# Tuning a minibinder against a RidA family protein

A lysine projects from a helix of a RidA family protein from Rhodobacterales, offering a partner both a greasy stalk and a positively charged tip. That helix and the loop before it are the target site for a 63-residue minibinder. All the structures and binding outcomes here come from computation, with nothing measured.

Target sequence: MVNSIYSKNLPTHENPIPHAAKVNNLIMSSAISGKDKNTGLYSPEKESQIKIAFKYFRELLASCNCSPQDVIKIDMFFQDKNDRTLVNKFWEETYPNINLRPARHSHQSALPKGCIFQITFTALKKD

Starting binder: SSEDEEDEEEEKAIIKEMFKVANLLIDDPDNEELNEMRAELVKKYLELRERMERRRRRRDRDY

Structure prediction before any mutation:
């Protein structure tokens, strides 16, 4: 059966959806963005918004009792796909070993006003 | 108006500083001074938004 995961550390979704869903050891997230939890704003600086999104990525994984090492696929969504290289700094900080990186795919997508970047992940938690 | 331009400039400055502090807090989340700065900036932002919203509602009512 599906178990819904709600994290107090992340901004709440406007729609009635969880931050992630789990079946056995398989975990899939909803969209993770750099939305400020306190104000609902997005940083006007792209790098700042991306850094905040990566912070929430790590916090949601922790709420799922996972770590970045349990992730097998990351989908990234950009308002402007040319921004995909801006994430590489945070990506390499998160996954410094080139042989242990998850799959990564960048998409161009219409995002909410002010939002330039979103993540979803698929993780397989090992016992 | 001049009031709108002043508020918009103040809003931009507050938002910029809020996210500067937010980014510093990512690397130092338990920093008491930074957490206090963020709280004060959020309060200033909300007060400014209320003032701007009140002025907009007055204009809309008059049109």
């Amino acid at each position: 059966m599906v178990n819904s995961i709600y994290s107090k550390n992340l901004p709440t979704h406007e729609n009635p959806i969880p931050h992630a869903a789990k079946v056995n050891n398989l975990i899939m997230s909803s969209a993770i963005s750099g939305k400020d939890k306190n104000t609902g704003l997005y940083s006007p600086e792209k790098e700042s918004q991306i850094k905040i999104a990566f912070k929430y990525f790590r916090e949601l994984l922790a709420s799922c009792n996972c770590s970045p090492q349990d992730v097998i696929k990351i989908d990234m969504f950009f308002q402007d796909k040319n921004d995909r290289t801006l994430v590489n700094k945070f990506w390499e900080e998160t996954y410094p070993n080139i042989n242990l990186r998850p799959a990564r795919h960048s998409h161009q997508s219409a995002l909410p006003k002010g939002c330039i970047f979103q993540i979803t992940f698929t993780a397989l938690k090992k016992d | 108006s001049s009031e709108d331009e002043e508020d918009e400039e103040e809003e931009k400055a507050i938002i910029k500083e809020m996210f500067k502090v937010a980014n510093l807090l990512i690397d130092d989340p338990d920093n008491e001074e930074l957490n206090e700065m963020r709280a004060e900036l959020v309060k200033k932002y909300l007060e400014l938004r209320e003032r701007m919203e009140r002025r907009r509602r007055r204009r809309d009512r008059d049109y």

The lysine is target Lys51, which forms a salt bridge with Asp27 on the binder's first helix. On that same binder helix, Ile26 rests against target Lys51, Ile52 and Lys55, and Asn23 hydrogen-bonds to target Ser48. Binder Phe19 lies between target Ile52 and the loop running from Asp36 to Pro44. The binder also meets this loop with Ile15 and Met18, and with Val42 and Tyr45 from its second helix.

Each variant carries one mutation in the binder and is compared with its parent, the best design up to that point.

Variant 1. The predicted interface for Ala22His is worse than the parent's. Alanine, on the first helix, makes no lasting contact with the target. Histidine hydrogen-bonds to target Asp36 and Lys55 and leans on Ile52, so the contacts alone do not explain the loss. Burying a larger, polar ring may cost more than its new bonds return.

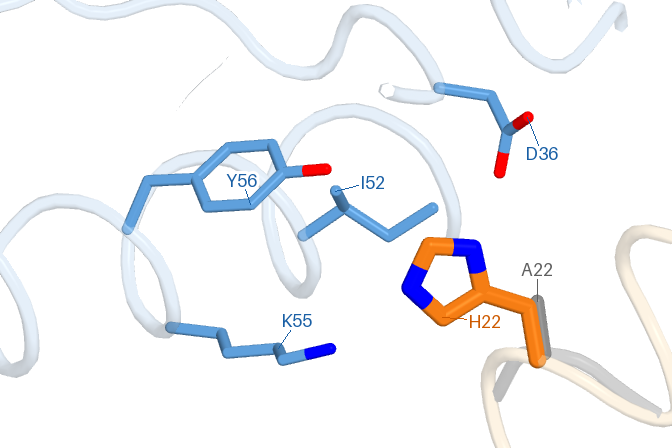
Ala22His, with the old side chain in gray, the new one in orange, and target Asp36, Ile52, Lys55 and Tyr56 in blue. Each close-up shows one of several predicted models, with close polar atoms joined by dashes; a bond that most other predictions lack is treated as absent in the text.

Variant 2. With Arg38Pro, the binder's modelled hold on the target loosens. Binder Arg38, on the second helix, only grazes target Asn38 (the matching numbers are a coincidence). Proline has no consistent contact, and binder Phe19 also loses touch with target Pro44. Proline lacks the backbone hydrogen that helps hold a helix together, so it may shift how the binder sits.

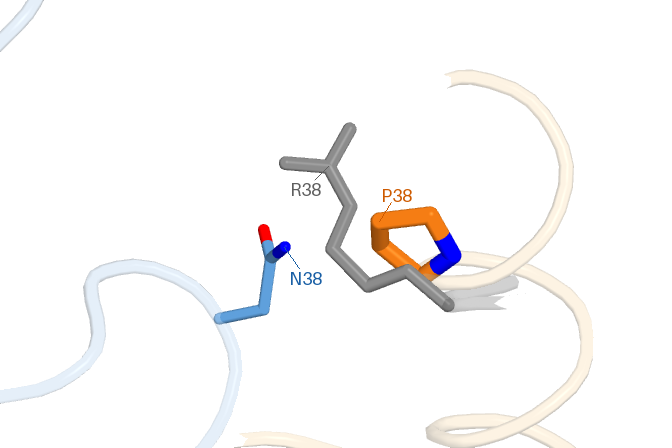
Arg38Pro on the binder, beside target Asn38.

Variant 3. Under Asn23Asp, interaction with the target is predicted to be disfavoured. Asparagine touches target Ser48 and hydrogen-bonds to it, while aspartate gives that up for packing and a salt bridge with target Lys51. That lysine already pairs with binder Asp27, so a second negative charge one turn away may add little while being costly to strip of water.

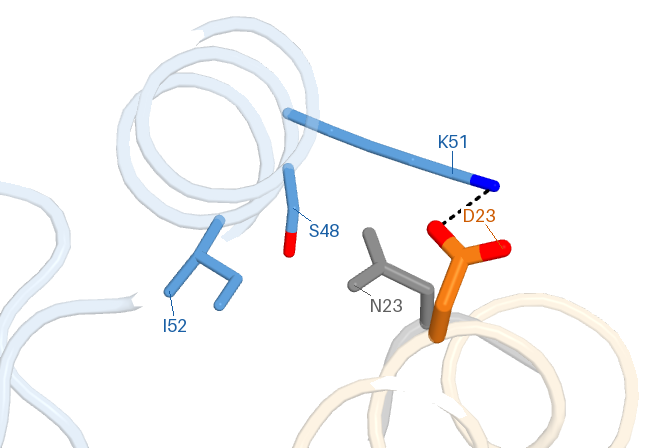
Asn23Asp with target Ser48, Lys51 and Ile52.

Variant 4. For this binder, Phe19Leu greatly hinders predicted binding. The phenylalanine ring nestles among target Asp36, Leu41, Tyr42, Ser43, Pro44 and Ile52. With leucine, the binder cannot be placed reliably on the target. Leucine is still hydrophobic, but it probably lacks the reach and flat face needed to span loop and helix.

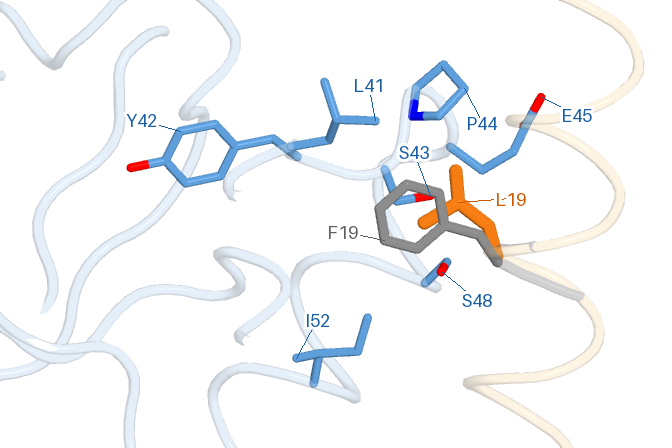
Phe19Leu laid onto the parent's pose, among target residues including Leu41, Tyr42, Pro44 and Ile52.

Variant 5. From what the model says, Arg38Val likely diminishes binding by a wide margin. Arginine's light touch on target Asn38 gives way to a complex with no dependable arrangement. So faint a contact hardly explains so large a loss, though valine's poor fit in helices and its lack of a polar tip may contribute.

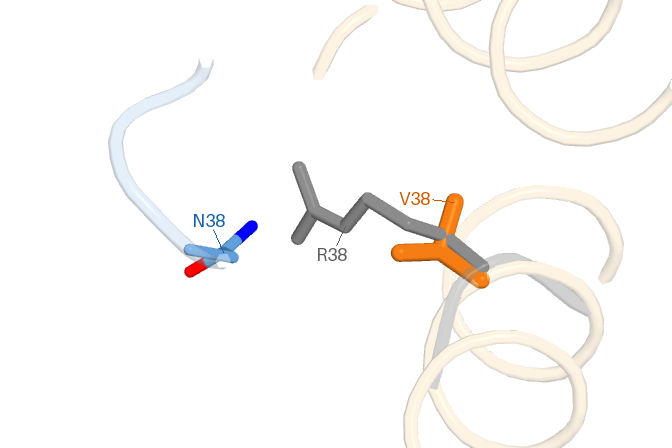
Arg38Val superimposed on the parent's pose, near target Asn38.

Variant 6. After Arg38Phe, the binder is expected to show a large loss in affinity. Phenylalanine keeps much of arginine's bulk, yet the binder's position on the target becomes uncertain. Size alone seems insufficient here, perhaps because a bare ring offers no ordinary hydrogen bond to polar target Asp36 and Asn38.

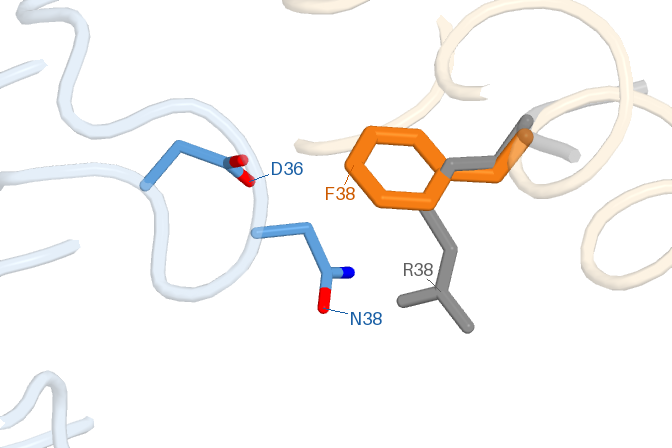
Arg38Phe with target Asp36 and Asn38.

Variant 7. The computed interface for Arg38Ile is far worse than the parent's. Where arginine brushes target Asn38, isoleucine leaves no trustworthy complex to inspect. Like valine, it is nonpolar and branches close to the backbone, and it may be similarly ill suited to this polar edge of the loop.

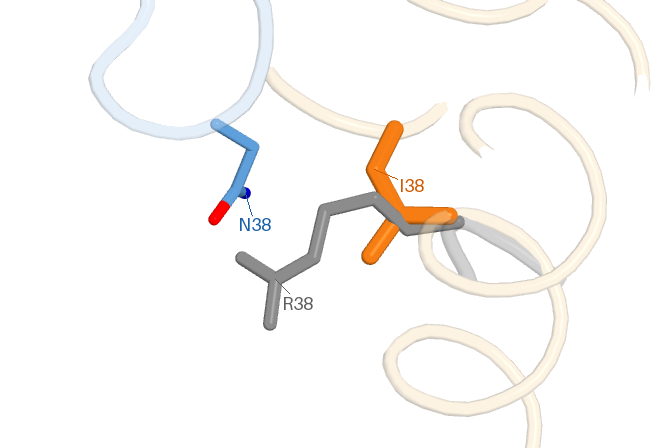
Arg38Ile laid onto the parent's pose, next to target Asn38.

Variant 8. With Met18Lys, the predicted hold on the target loosens sharply. Methionine on the first helix lies against target Thr39, whereas the lysine variant finds no clear way to dock. The two side chains are similar in length, which suggests that the trouble is a charge placed where neutral packing is preferred.

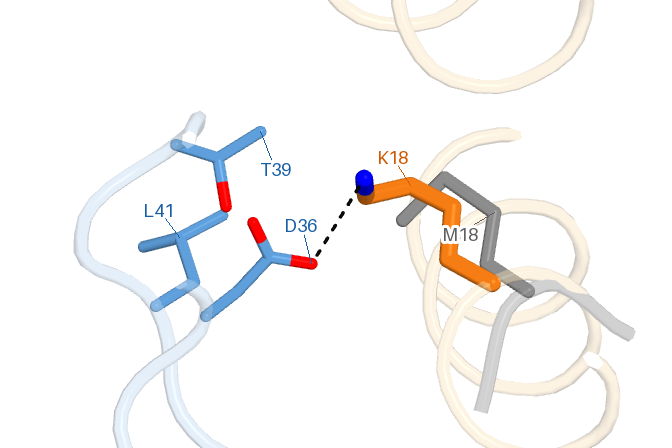
Met18Lys with target Asp36, Thr39 and Leu41.

Variant 9. Under Asn23Val, the modelled interaction with the target is favoured. Valine gives up the hydrogen bond to target Ser48 but still touches that residue, and it adds packing against Lys51. Elsewhere, binder Phe19 loses its contact with target Pro44. A compact nonpolar group against the lysine's stalk seems to be worth more than the polar bond it replaces. This variant becomes the parent.

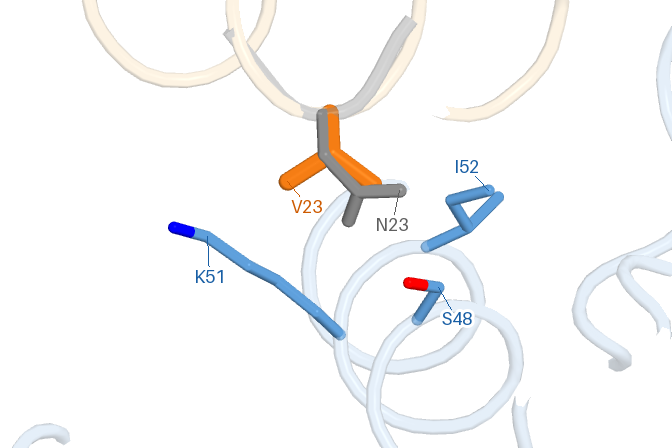
Asn23Val alongside target Ser48, Lys51 and Ile52.

Variant 10. For the new parent, Val23Ala is predicted to hinder binding severely. Valine reaches target Ser48 and Lys51, and trimming it to alanine leaves the binder without a well-defined placement. Alanine is an excellent helix former, so the likelier cause is the gap left by the missing carbons.

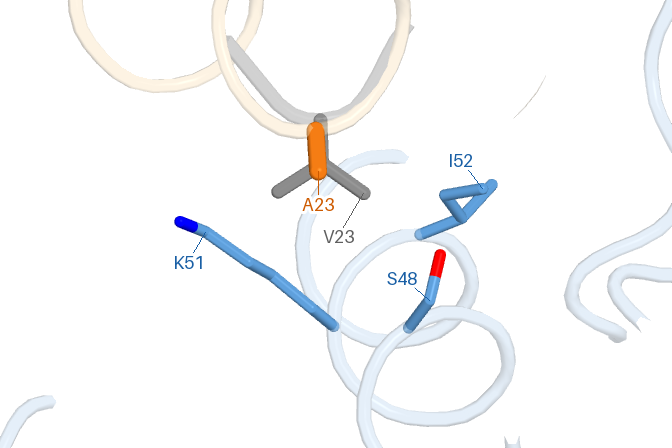
Val23Ala with target Ser48, Lys51 and Ile52.

Variant 11. According to the model, Phe19Tyr likely diminishes binding a great deal. The parent's ring contacts target Asp36, Leu41, Tyr42, Ser43 and Ile52, but adding one hydroxyl leaves no convincing complex. The pocket may have no room for the extra oxygen, or no well-placed partner to compensate for burying it.

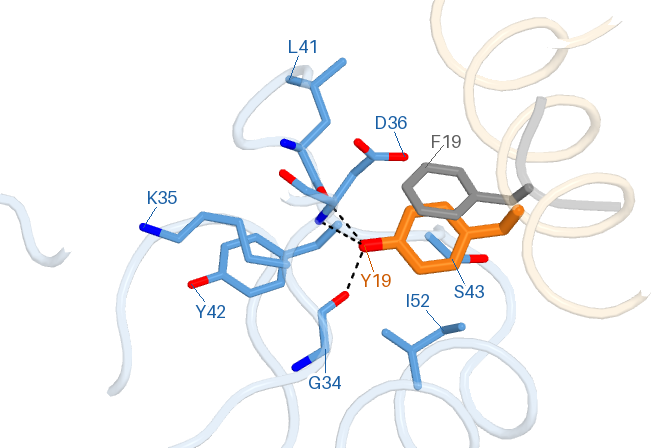
Phe19Tyr among target residues including Asp36, Leu41, Tyr42, Ser43 and Ile52.

Variant 12. After Arg38Met, computed affinity falls far below the parent's. Arginine's glancing contact with target Asn38 is replaced by an unresolved binding position. Methionine is long, flexible and comfortable in helices, so branching and rigidity cannot be the whole story here. The substitutions so far at this position all lack a polar end.

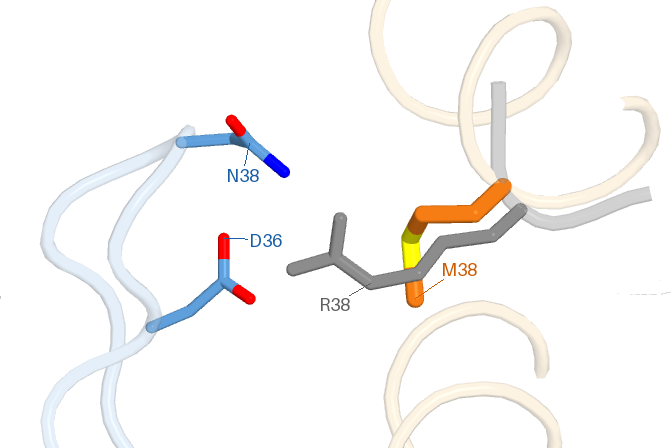
Arg38Met beside target Asp36 and Asn38.

Variant 13. The modelled interface for Asp27Gln is much worse than the parent's. Aspartate forms the salt bridge with target Lys51, and with glutamine no reliable docking emerges. Glutamine can hydrogen-bond but is neutral, which points to the negative charge as the useful feature.

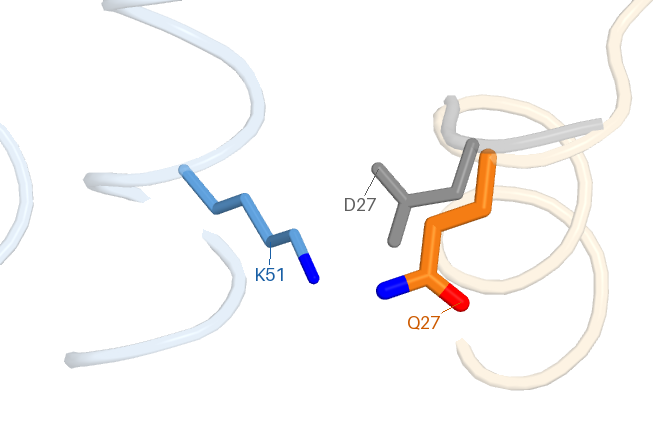
Asp27Gln and target Lys51.

Variant 14. With Asp27Trp, the binder's hold is expected to loosen drastically. The charge pairing with target Lys51 is again removed, and the binder's orientation is left in doubt. Tryptophan can in principle lay its ring against a lysine, but here that appears to be no substitute for a small acidic side chain.

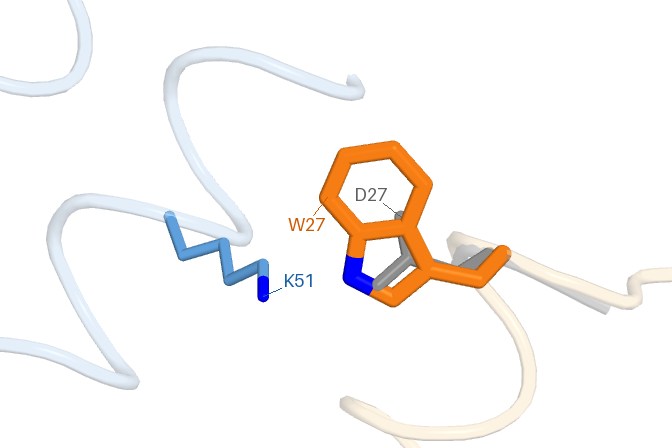
Asp27Trp beside target Lys51.

Variant 15. Under Val23Tyr, the predicted interaction is strongly disfavoured. Tyrosine keeps valine's contacts with target Ser48 and Lys51 and adds a hydrogen bond to Glu47, so the contacts do not account for the drop. The large ring may fit awkwardly against the target helix. Taken with the alanine result, this suggests a narrow size preference.

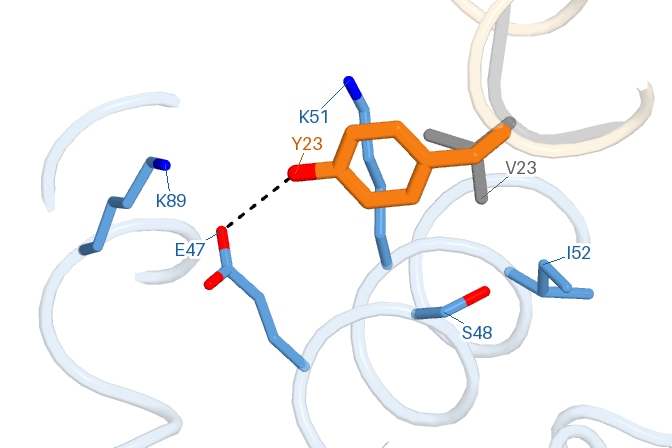
Val23Tyr with target Glu47, Ser48, Lys51, Ile52 and Lys89.

Variant 16. For this binder, Ile26Gln heavily hinders computed binding. Isoleucine sits against target Lys51, Ile52 and Lys55, while the glutamine variant has no settled place on the target. Two lysines make this patch look polar in the sequence, but their stalks and Ile52 probably present a greasy surface that suits an amide poorly.

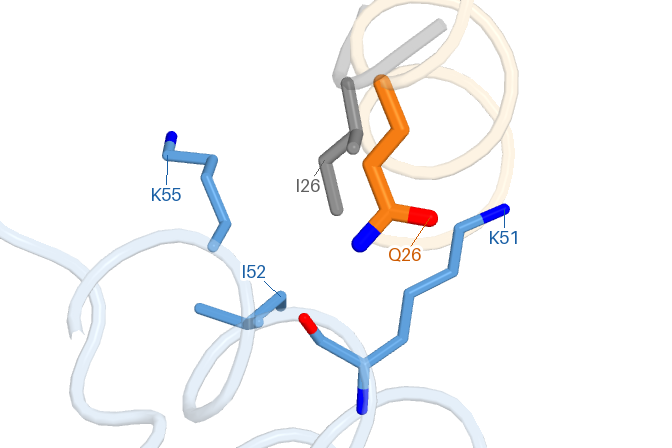
Ile26Gln overlaid on the parent's pose, with target Lys51, Ile52 and Lys55.

Variant 17. The model indicates that Phe19Val likely diminishes binding steeply. The ring's broad contact with the target loop and Ile52 gives way to a complex too uncertain to interpret. Valine probably leaves much of the pocket empty, and the leucine and tyrosine results likewise suggest a close match to phenylalanine.

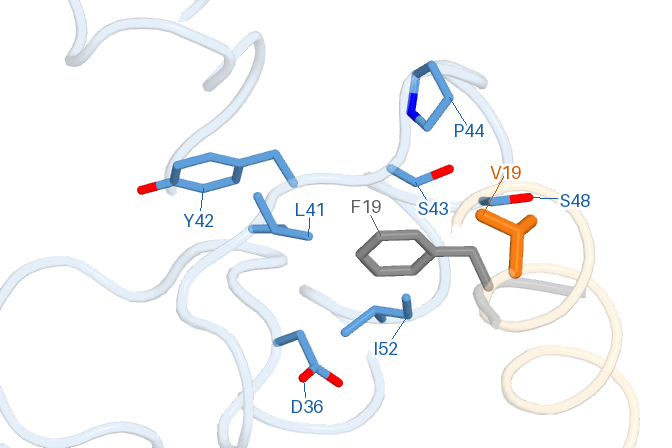
Phe19Val laid onto the parent's pose, among target residues including Asp36, Leu41, Tyr42 and Ile52.

Variant 18. After Arg38Tyr, the binder is predicted to gain affinity over the parent. Arginine only skims target Asn38, whereas tyrosine hydrogen-bonds to both Asp36 and Asn38. Binder Val23 also picks up a contact with target Ile52. Phenylalanine fares badly at this position, albeit in the earlier parent, so the hydroxyl is the likely source of the gain, with the ring holding it within reach of the loop. The mutation is kept.

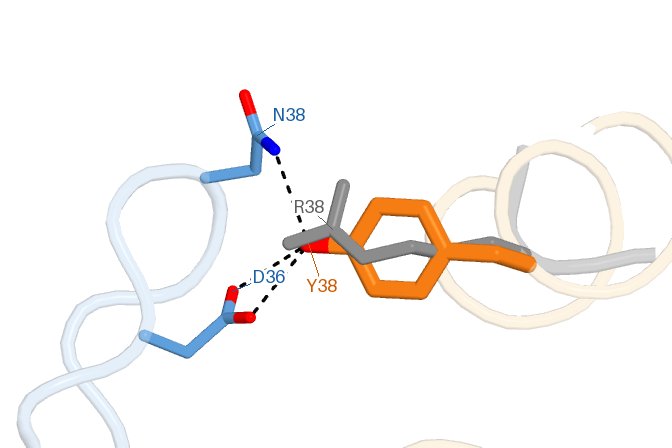
Arg38Tyr with target Asp36 and Asn38.

The best design overall is Asn23Val + Arg38Tyr. Its predicted binding is far better than the starting binder's, and its interface is modelled with confidence.

Final binder: SSEDEEDEEEEKAIIKEMFKVAVLLIDDPDNEELNEMYAELVKKYLELRERMERRRRRRDRDY

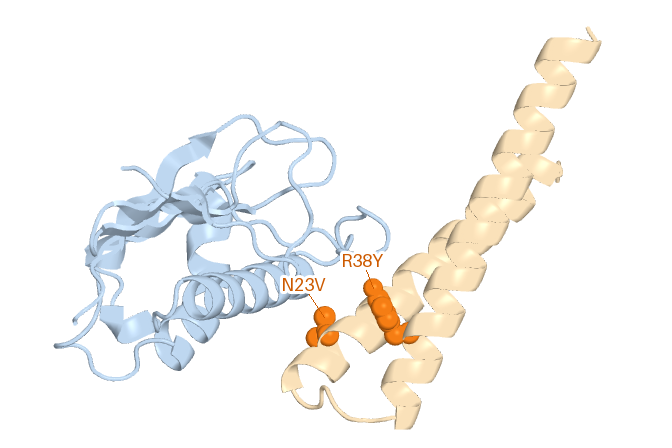
The final complex, with the target in pale blue, the binder in pale orange, and the Asn23Val + Arg38Tyr side chains as orange spheres.

Against the target helix, the predictions favour nonpolar packing with a charge pair beside it. That means a compact valine at binder position 23, an isoleucine at 26 against target Ile52 and the lysine stalks, and an aspartate at 27 to meet target Lys51. Between helix and loop they favour phenylalanine at binder position 19. Along the loop, they prefer methionine to lysine at position 18, and at 38 a long side chain with a hydrogen-bonding tip, tyrosine being the best tried. Binder Ile15, Val42 and Tyr45 complete the packing around target Thr39 and Leu41, though no variant tests them.

The predictions disfavour shrinking or hydroxylating the ring at binder position 19, making 26 polar, removing the charge at 27, or putting a nonpolar residue at 38. At position 23, they disfavour tiny, bulky and acidic replacements. Extra polar contacts are no guarantee either: histidine at 22 and aspartate or tyrosine at 23 each form new ones, and each is predicted to bind worse than its parent.